# Reshaping a nanobody against NADH-quinone oxidoreductase subunit E

Picture a patch of loops and helices where aromatic and aliphatic side chains lie among charged ones. This was the surface our nanobody covered on subunit E of NADH-quinone oxidoreductase from Pectinatus. None of these binders was made or assayed, so every structure and outcome here is a computed prediction.

The target sequence: MIEDSSKFELTDELKIKIDKILDDHHHDFTQIVGVLIDVQDEIPQHYIPKVVAFYIAEKLPLKLSVIYDCITFYDALSEKPRGRYPIEICDSIACKVNNNEFLLGALKDLLGIDFGTVTYDGRFTIEKVSCFGACDRAPAVRINKIVYGPLKTKEQVRSLLEQFV

The starting nanobody: QVQLVETGGGLVQAGGSLRLSCATSGFISGVVAEGWYRQAPGKERELVASINSDGGTNYADSVKGRFTISRDNAKNTISLEMNSLKPDDTAVYYCNIARMIGGFEENWGQGTQVTVSS

Predicted complex (target, then binder):
Amino acid sequence: MIEDSSKFELTDELKIKIDKILDDHHHDFTQIVGVLIDVQDEIPQHYIPKVVAFYIAEKLPLKLSVIYDCITFYDALSEKPRGRYPIEICDSIACKVNNNEFLLGALKDLLGIDFGTVTYDGRFTIEKVSCFGACDRAPAVRINKIVYGPLKTKEQVRSLLEQFV
Amino acid sequence: QVQLVETGGGLVQAGGSLRLSCATSGFISGVVAEGWYRQAPGKERELVASINSDGGTNYADSVKGRFTISRDNAKNTISLEMNSLKPDDTAVYYCNIARMIGGFEENWGQGTQVTVSS
């Protein structure tokens, strides 16, 4: 049985890490995106839970709405859990004309998931992102900051996915 | 294009006071936070004080109790009231305005010199 979600606990250990990140950024509001990325990297499922967003907003300080505007705007940030290897696929017009529909279909078929879900073994999530500068290599994905493409056949996609244990 | 102009800098004796002001050109939307920064010769620029759109403030430890940041929404200005000034407060002071308009954007002023003599 796949659990839809679990209640996130803001532990004292995590608070200490967040406080250090805020101190390292000098509680400087101009570094909010950097703060959020650093905090997200300390959370195993690589997202910003509501209780964490609220904690950062109070401590910086900034309005909570500004925190969520950042999370919504910047592709590097997420308010929902991600798989161990988030597979990022470009959602730009240029990528759509370069056969991204094939790539999405192949990923969904091979992984058995849709957008917004995590594979049963916890490895993968498929996410739509803004252009990451690899349209000339389309169809392409980005995994752990590395671009892979062109991926023109289902077997190329399968071979790529097998590299991520 | 948003332009910021700092005023109120100058030479003051230790123990004295100054009030810096930062005014913007034209109408500004999406402001989420504003701050004062300073940079002394040979040092990195540091945050001195900040104020968010709810009025929440933050101060560097070195200025707590001596400096006060405030915002006048009617005049679209922010101010830094500096009391009990020390020679170590000598620096160029910059204002910064952060806006959330599509993405996070910040704008810097050109700076105003504050010199505190012993």

Numbering runs sequentially along each chain, with no antibody scheme. In the starting model, the binder's CDR1, CDR2 and CDR3 loops all reached the target, while framework Y37 and L47 met target D28. Each step mutated the running best, the design with the best predicted binding so far.

## N52->T and G102->N

We began with N52->T in CDR2, where asparagine rested on target L62, and G102->N in CDR3, where glycine grazed target F73. With both mutations, the binder was predicted to grip better, and it became the running best.

Binder T52 touched target P61 as well as L62, N102 lay against target F73, and N58 also reached P61, although binder D54 lost its salt bridge to target K63. Added packing may have outweighed that loss, but neither mutation could take sole credit.

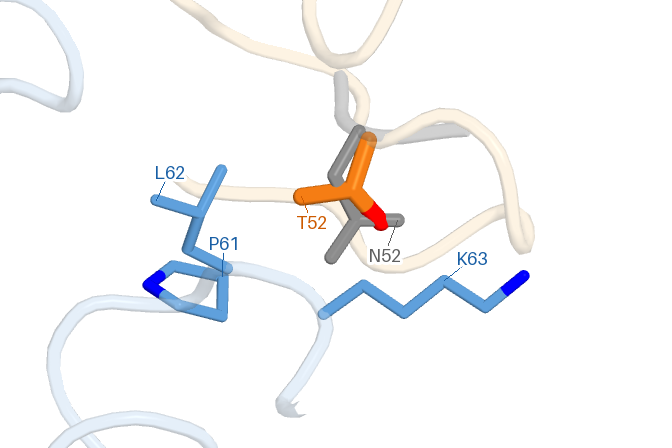
N52->T beside target P61, L62 and K63, with the old side chain gray, the new one orange and target residues blue. These views use one predicted model apiece and draw its polar contacts as dashes; some don't hold up in repeat predictions, and the text doesn't count them.

## A33->D

A33->D replaced a CDR1 alanine that sat against target F29. It greatly weakened predicted binding, and the model could not place the binder reliably. Pressing a carboxylate against a phenyl ring probably cost it water without offering a polar partner.

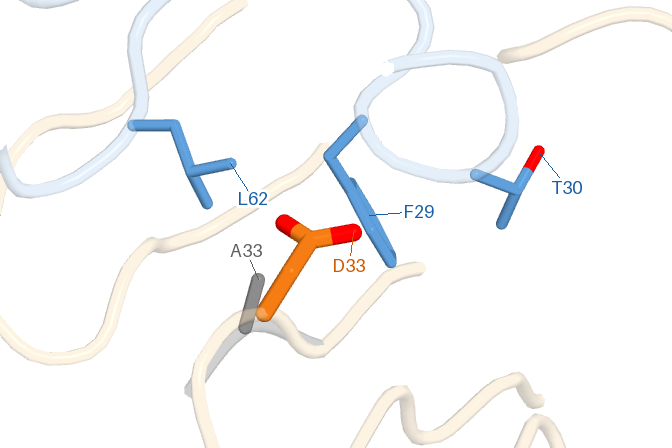
A33->D, laid onto the earlier design's pose, with target F29, T30 and L62.

## V32->I

Next door, V32->I enlarged the CDR1 side chain touching target V66, on a helix. The modeled complex suggested a looser hold than the running best had. Isoleucine still met V66 and found no new partner, so perhaps its extra carbon fitted poorly.

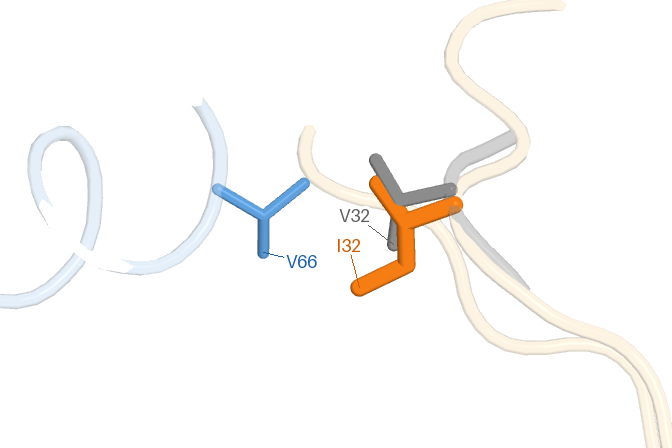
V32->I beside target V66.

## D54->Y and G56->R

In CDR2, D54->Y replaced an aspartate lying against target K63, and G56->R a glycine that skimmed target P61. The predicted verdict was roughly neutral, and the running best stayed.

Binder Y54 lay on target L62 and K63 and hydrogen-bonded to the L62 backbone. R56 touched target P61 and formed a salt bridge and backbone hydrogen bond with target E58. However, binder T52 left L62 and N58 left P61, so gains and losses may have cancelled.

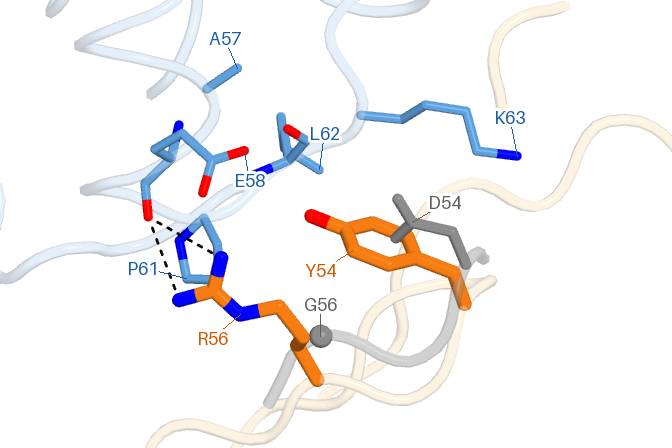
D54->Y and G56->R with target A57, E58, P61, L62 and K63.

## A98->V and N102->I

In CDR3, A98->V enlarged a contact with target F29, and N102->I changed the residue on target F73. The effect on predicted binding was severely detrimental, leaving no dependable arrangement of the complex. Hydrophobic residues might seem natural partners for those rings, but branching near the backbone can crowd a loop. This step could not separate the two mutations.

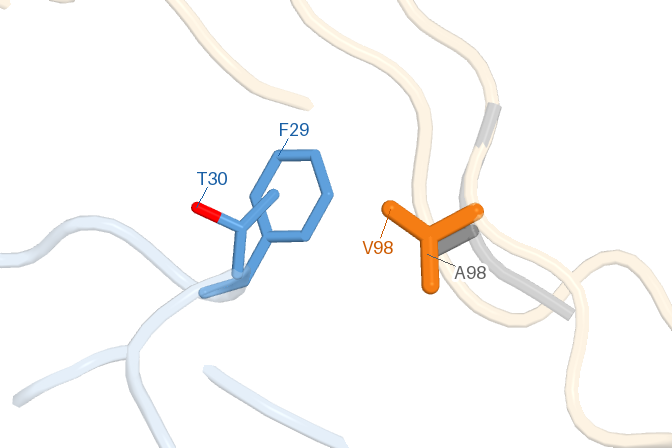
A98->V near target F29 and T30.

## M100->I and F104->W

M100->I changed a CDR3 methionine spanning target D69, C70 and F73. F104->W enlarged a ring that touched target F29, T30 and I32 and also Y74, with which it shared a backbone hydrogen bond. With these mutations, the binder was expected to grip far worse, and its placement became uncertain. Losing methionine's flexible reach or adding tryptophan's bulk could each have been responsible.

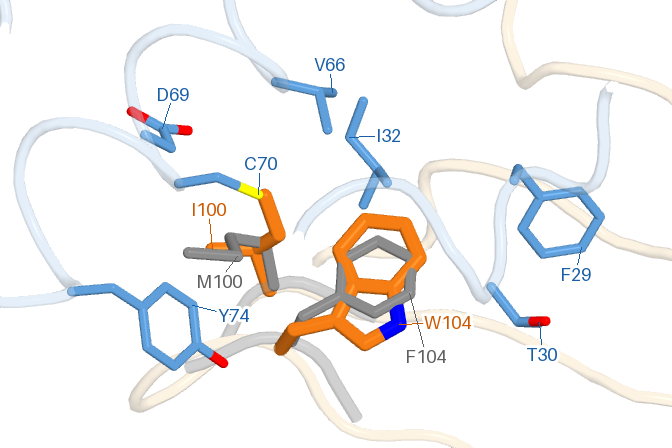
M100->I and F104->W among target F29, T30, I32, V66, D69, C70 and Y74.

## V32->Y

V32->Y put an aromatic ring in place of the CDR1 valine on target V66. It sharply weakened predicted binding, and no convincing complex emerged. Together with the milder setback from isoleucine, this suggested that there was little room for anything beyond valine.

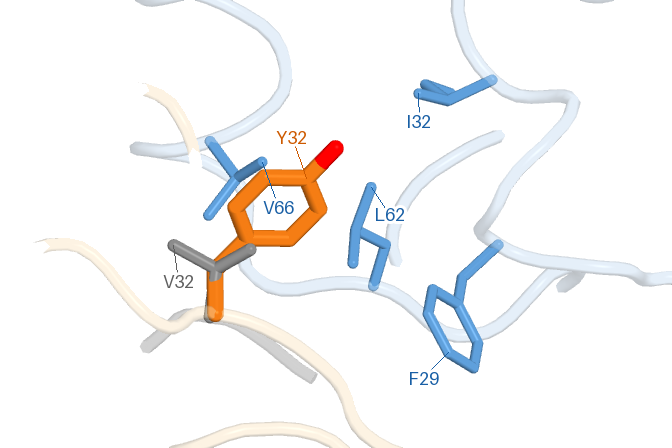
V32->Y near target F29, I32, L62 and V66.

## A33->S and N102->G

A33->S added a hydroxyl to the binder's contact with target F29, while N102->G removed the side chain on target F73. Modeling suggested much looser binding, with no settled position for the nanobody. The starting design had managed with glycine at 102, so suspicion fell on serine's polarity beside the ring, though it was not tested alone.

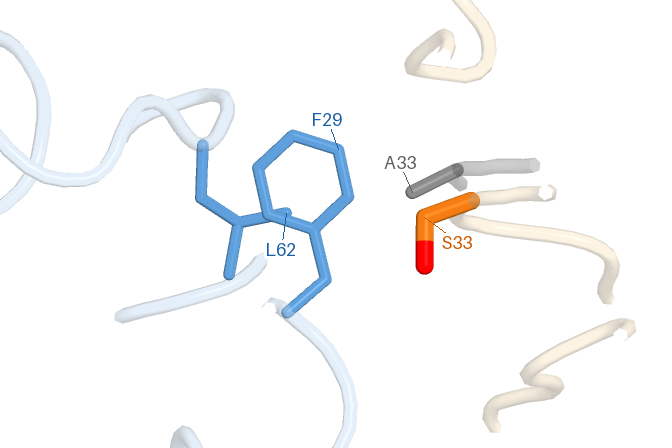
A33->S near target F29 and L62.

## F104->L

F104->L shrank the CDR3 residue touching target F29, T30, I32 and Y74. The predicted verdict was stabilizing, and this became the running best.

Leucine kept only the packing on T30 and the backbone hydrogen bond to Y74. A shorter list of contacts does not explain a gain. Possibly the smaller side chain let the loop settle with less strain.

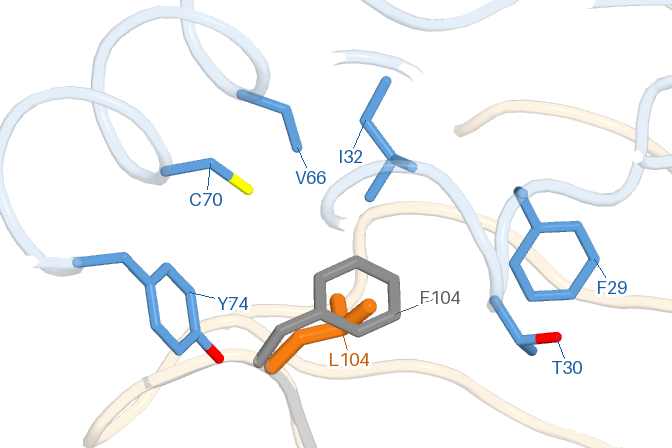
F104->L among target F29, T30, I32, V66, C70 and Y74.

## S50->Y and N96->A

S50->Y enlarged a CDR2 serine resting on target F29, and N96->A trimmed a CDR3 asparagine that brushed target F29 and T30. The effect on predicted binding was about neutral, so neither was kept.

Binder Y50 touched target F29 and P61 and hydrogen-bonded to the backbones of target H27, L60 and P61. Binder V32, Y37 and M100 also gained contacts, while A96 had no lasting partner and T52 lost P61. The contacts left it unclear why this richer interface brought no benefit.

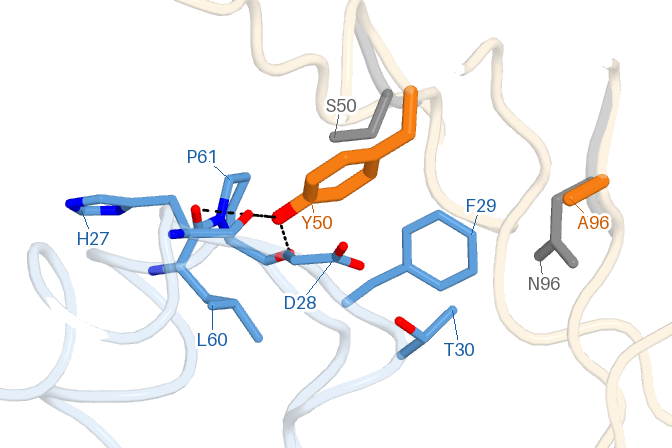
S50->Y and N96->A with target H27, D28, F29, T30, L60 and P61.

## S50->I

S50->I offered target F29 an aliphatic neighbor in place of the CDR2 serine. With it, the binder was predicted to grip far worse, and could not be positioned with any assurance. Tyrosine had been accommodated, albeit alongside N96->A, so size alone seemed an unlikely cause. Isoleucine's branching or its lack of a hydroxyl may have mattered.

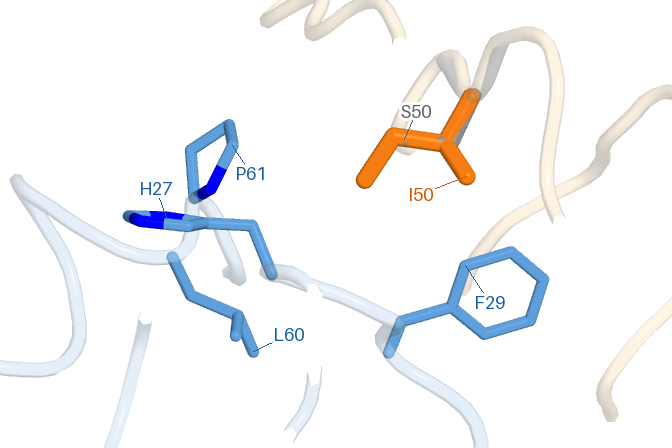
S50->I near target H27, F29, L60 and P61.

## G35->W and N102->Q

G35->W replaced a CDR1 glycine at the edge of target F29, and N102->Q lengthened the CDR3 amide on target F73. The pair greatly weakened predicted binding and gave no trustworthy complex. Tryptophan may have filled space that F29 needed, although glutamine could have contributed.

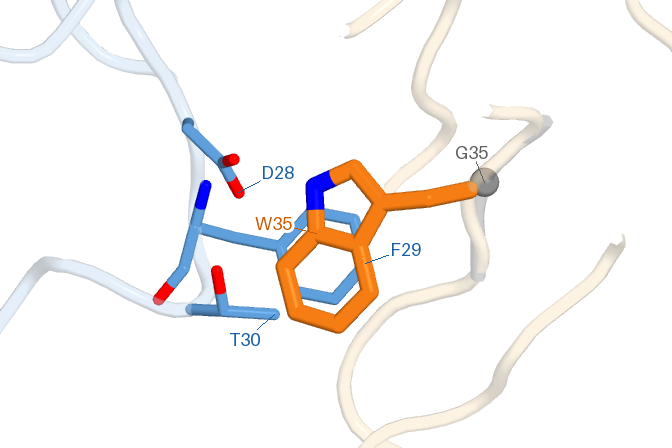
G35->W, laid onto the earlier design's pose, with target D28, F29 and T30.

## S53->I and G103->P

S53->I changed a CDR2 serine only just reaching target K63, and G103->P a CDR3 glycine glancing off target F73 and Y74. The model suggested a far looser association, of uncertain geometry. Proline restricts the backbone and may have distorted CDR3, but isoleucine's share remained unknown.

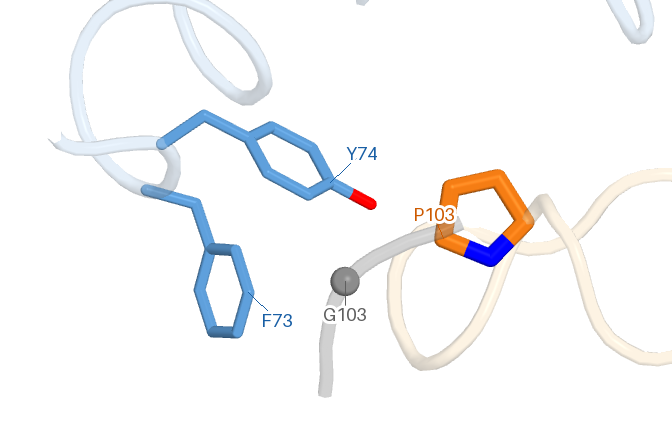
G103->P, laid onto the earlier design's pose, with target F73 and Y74.

## G56->I and E106->V

G56->I added a side chain in CDR2, where glycine had scarcely met target P61, and E106->V replaced a CDR3 glutamate lying on target T30. The predicted verdict was stabilizing, and the pair entered the running best.

Binder I56 now rested on P61, and V106 kept the T30 contact. Covering proline's nonpolar ring could have helped, as could removing a charge beside threonine's methyl group. The two contributions were not separated.

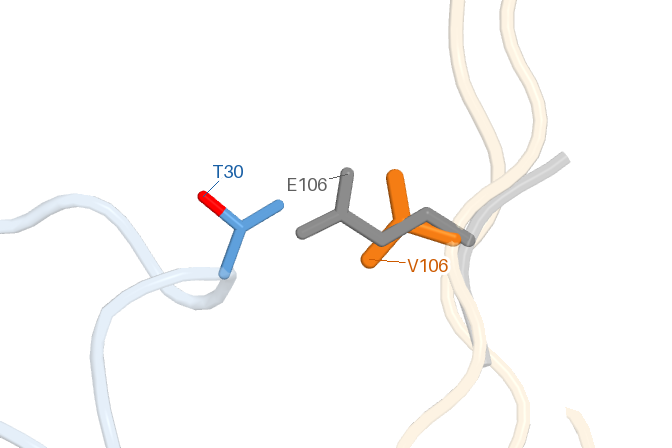
E106->V beside target T30.

## G35->P and T52->V

G35->P altered the CDR1 glycine bordering target F29, while T52->V swapped a hydroxyl for a methyl in the CDR2 residue on target P61 and L62. The effect on predicted binding was strongly detrimental, and the binder's placement was unresolved. Proline may have disturbed the backbone, or threonine's hydroxyl may have been supporting its loop.

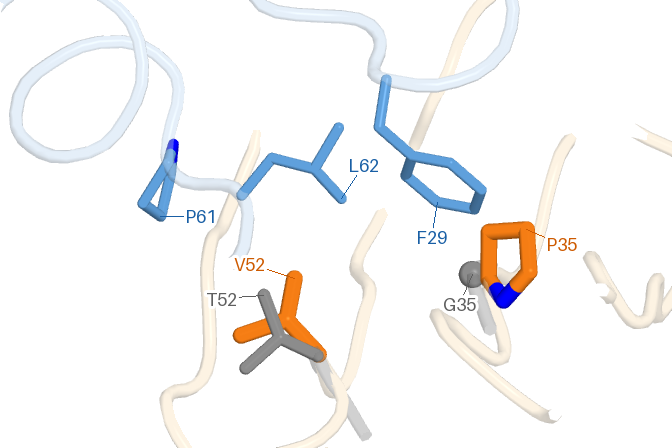
G35->P and T52->V near target F29, P61 and L62.

## G103->L

G103->L changed just the CDR3 glycine at the fringe of target F73 and Y74. With it, the binder was expected to grip far worse.

The new leucine reached target I32, but neighboring binder L104 lost both its T30 contact and its backbone hydrogen bond to Y74. Glycine probably allowed a loop shape that held L104 in place, which would also fit the result with proline.

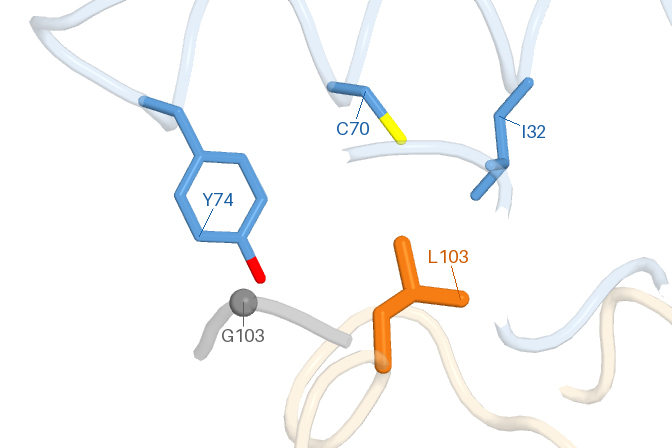
G103->L, with the old binder laid onto the new pose, near target I32, C70 and Y74.

## T52->N and A98->V

T52->N restored asparagine where CDR2 touched target P61 and L62, and A98->V enlarged the CDR3 alanine on target F29. The pair weakened predicted binding and was not kept.

Binder N52 only grazed its neighbors, while V98 touched target F29 and T30, and binder L104 lost T30. Binder D54 regained its salt bridge to target K63, L47 reached target F29, and N58 hydrogen-bonded to the target's L60 backbone. Lost packing at 52 and 104 may have outweighed those gains. Since V98 was accommodated here, N102->I became the likelier suspect in their earlier pairing.

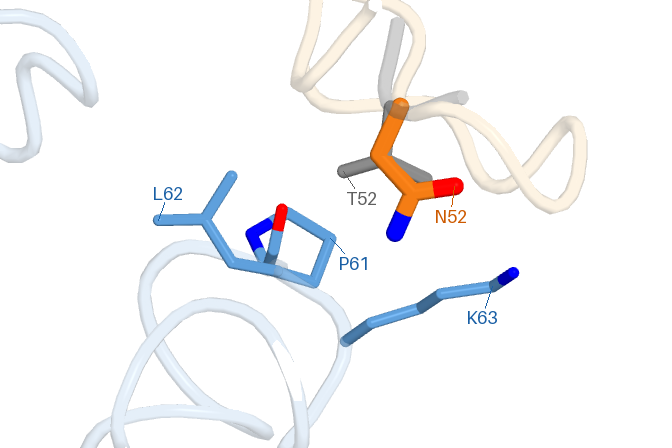
T52->N beside target P61, L62 and K63.

## What this target asks of a binder

The best design overall carried N52->T, G56->I, G102->N, F104->L and E106->V. Its predicted binding was far better than the starting nanobody's, and its interface was modeled with confidence.

Its sequence: QVQLVETGGGLVQAGGSLRLSCATSGFISGVVAEGWYRQAPGKERELVASITSDGITNYADSVKGRFTISRDNAKNTISLEMNSLKPDDTAVYYCNIARMINGLEVNWGQGTQVTVSS

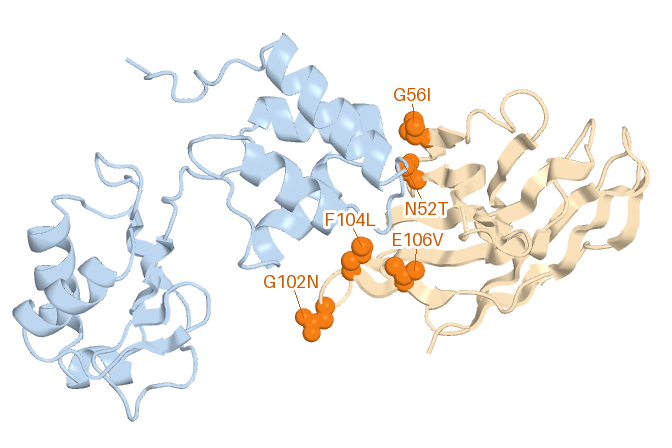
The whole final complex, with the target pale blue, the binder pale orange and side chains that differ from the start as orange spheres.

The predictions favored compact binder residues around target F29: A33, S50 and A98, with N96 alongside and glycine left at 35. They favored valine at binder position 32 against target V66, and moderate packing from binder T52, I56 and N58 on target P61, with T52 also covering L62. Binder Y37 and L47 on target D28, D54 on K63, and M100 on D69 and C70 completed that side of the picture, though none was varied alone.

Along CDR3, the models preferred N102 against target F73, a flexible G103, and aliphatic L104 and V106 on target T30, with the backbone hydrogen bond from 104 to target Y74 intact.

They argued against charge at binder position 33, extra bulk at 32, isoleucine at 50 and replacing G103. Substitutions at 35 and 102 also deserve caution, though the unfavorable ones always came in pairs. Additional hydrogen bonds and salt bridges did not guarantee better predicted binding, and a new contact was worth little when it displaced those already there.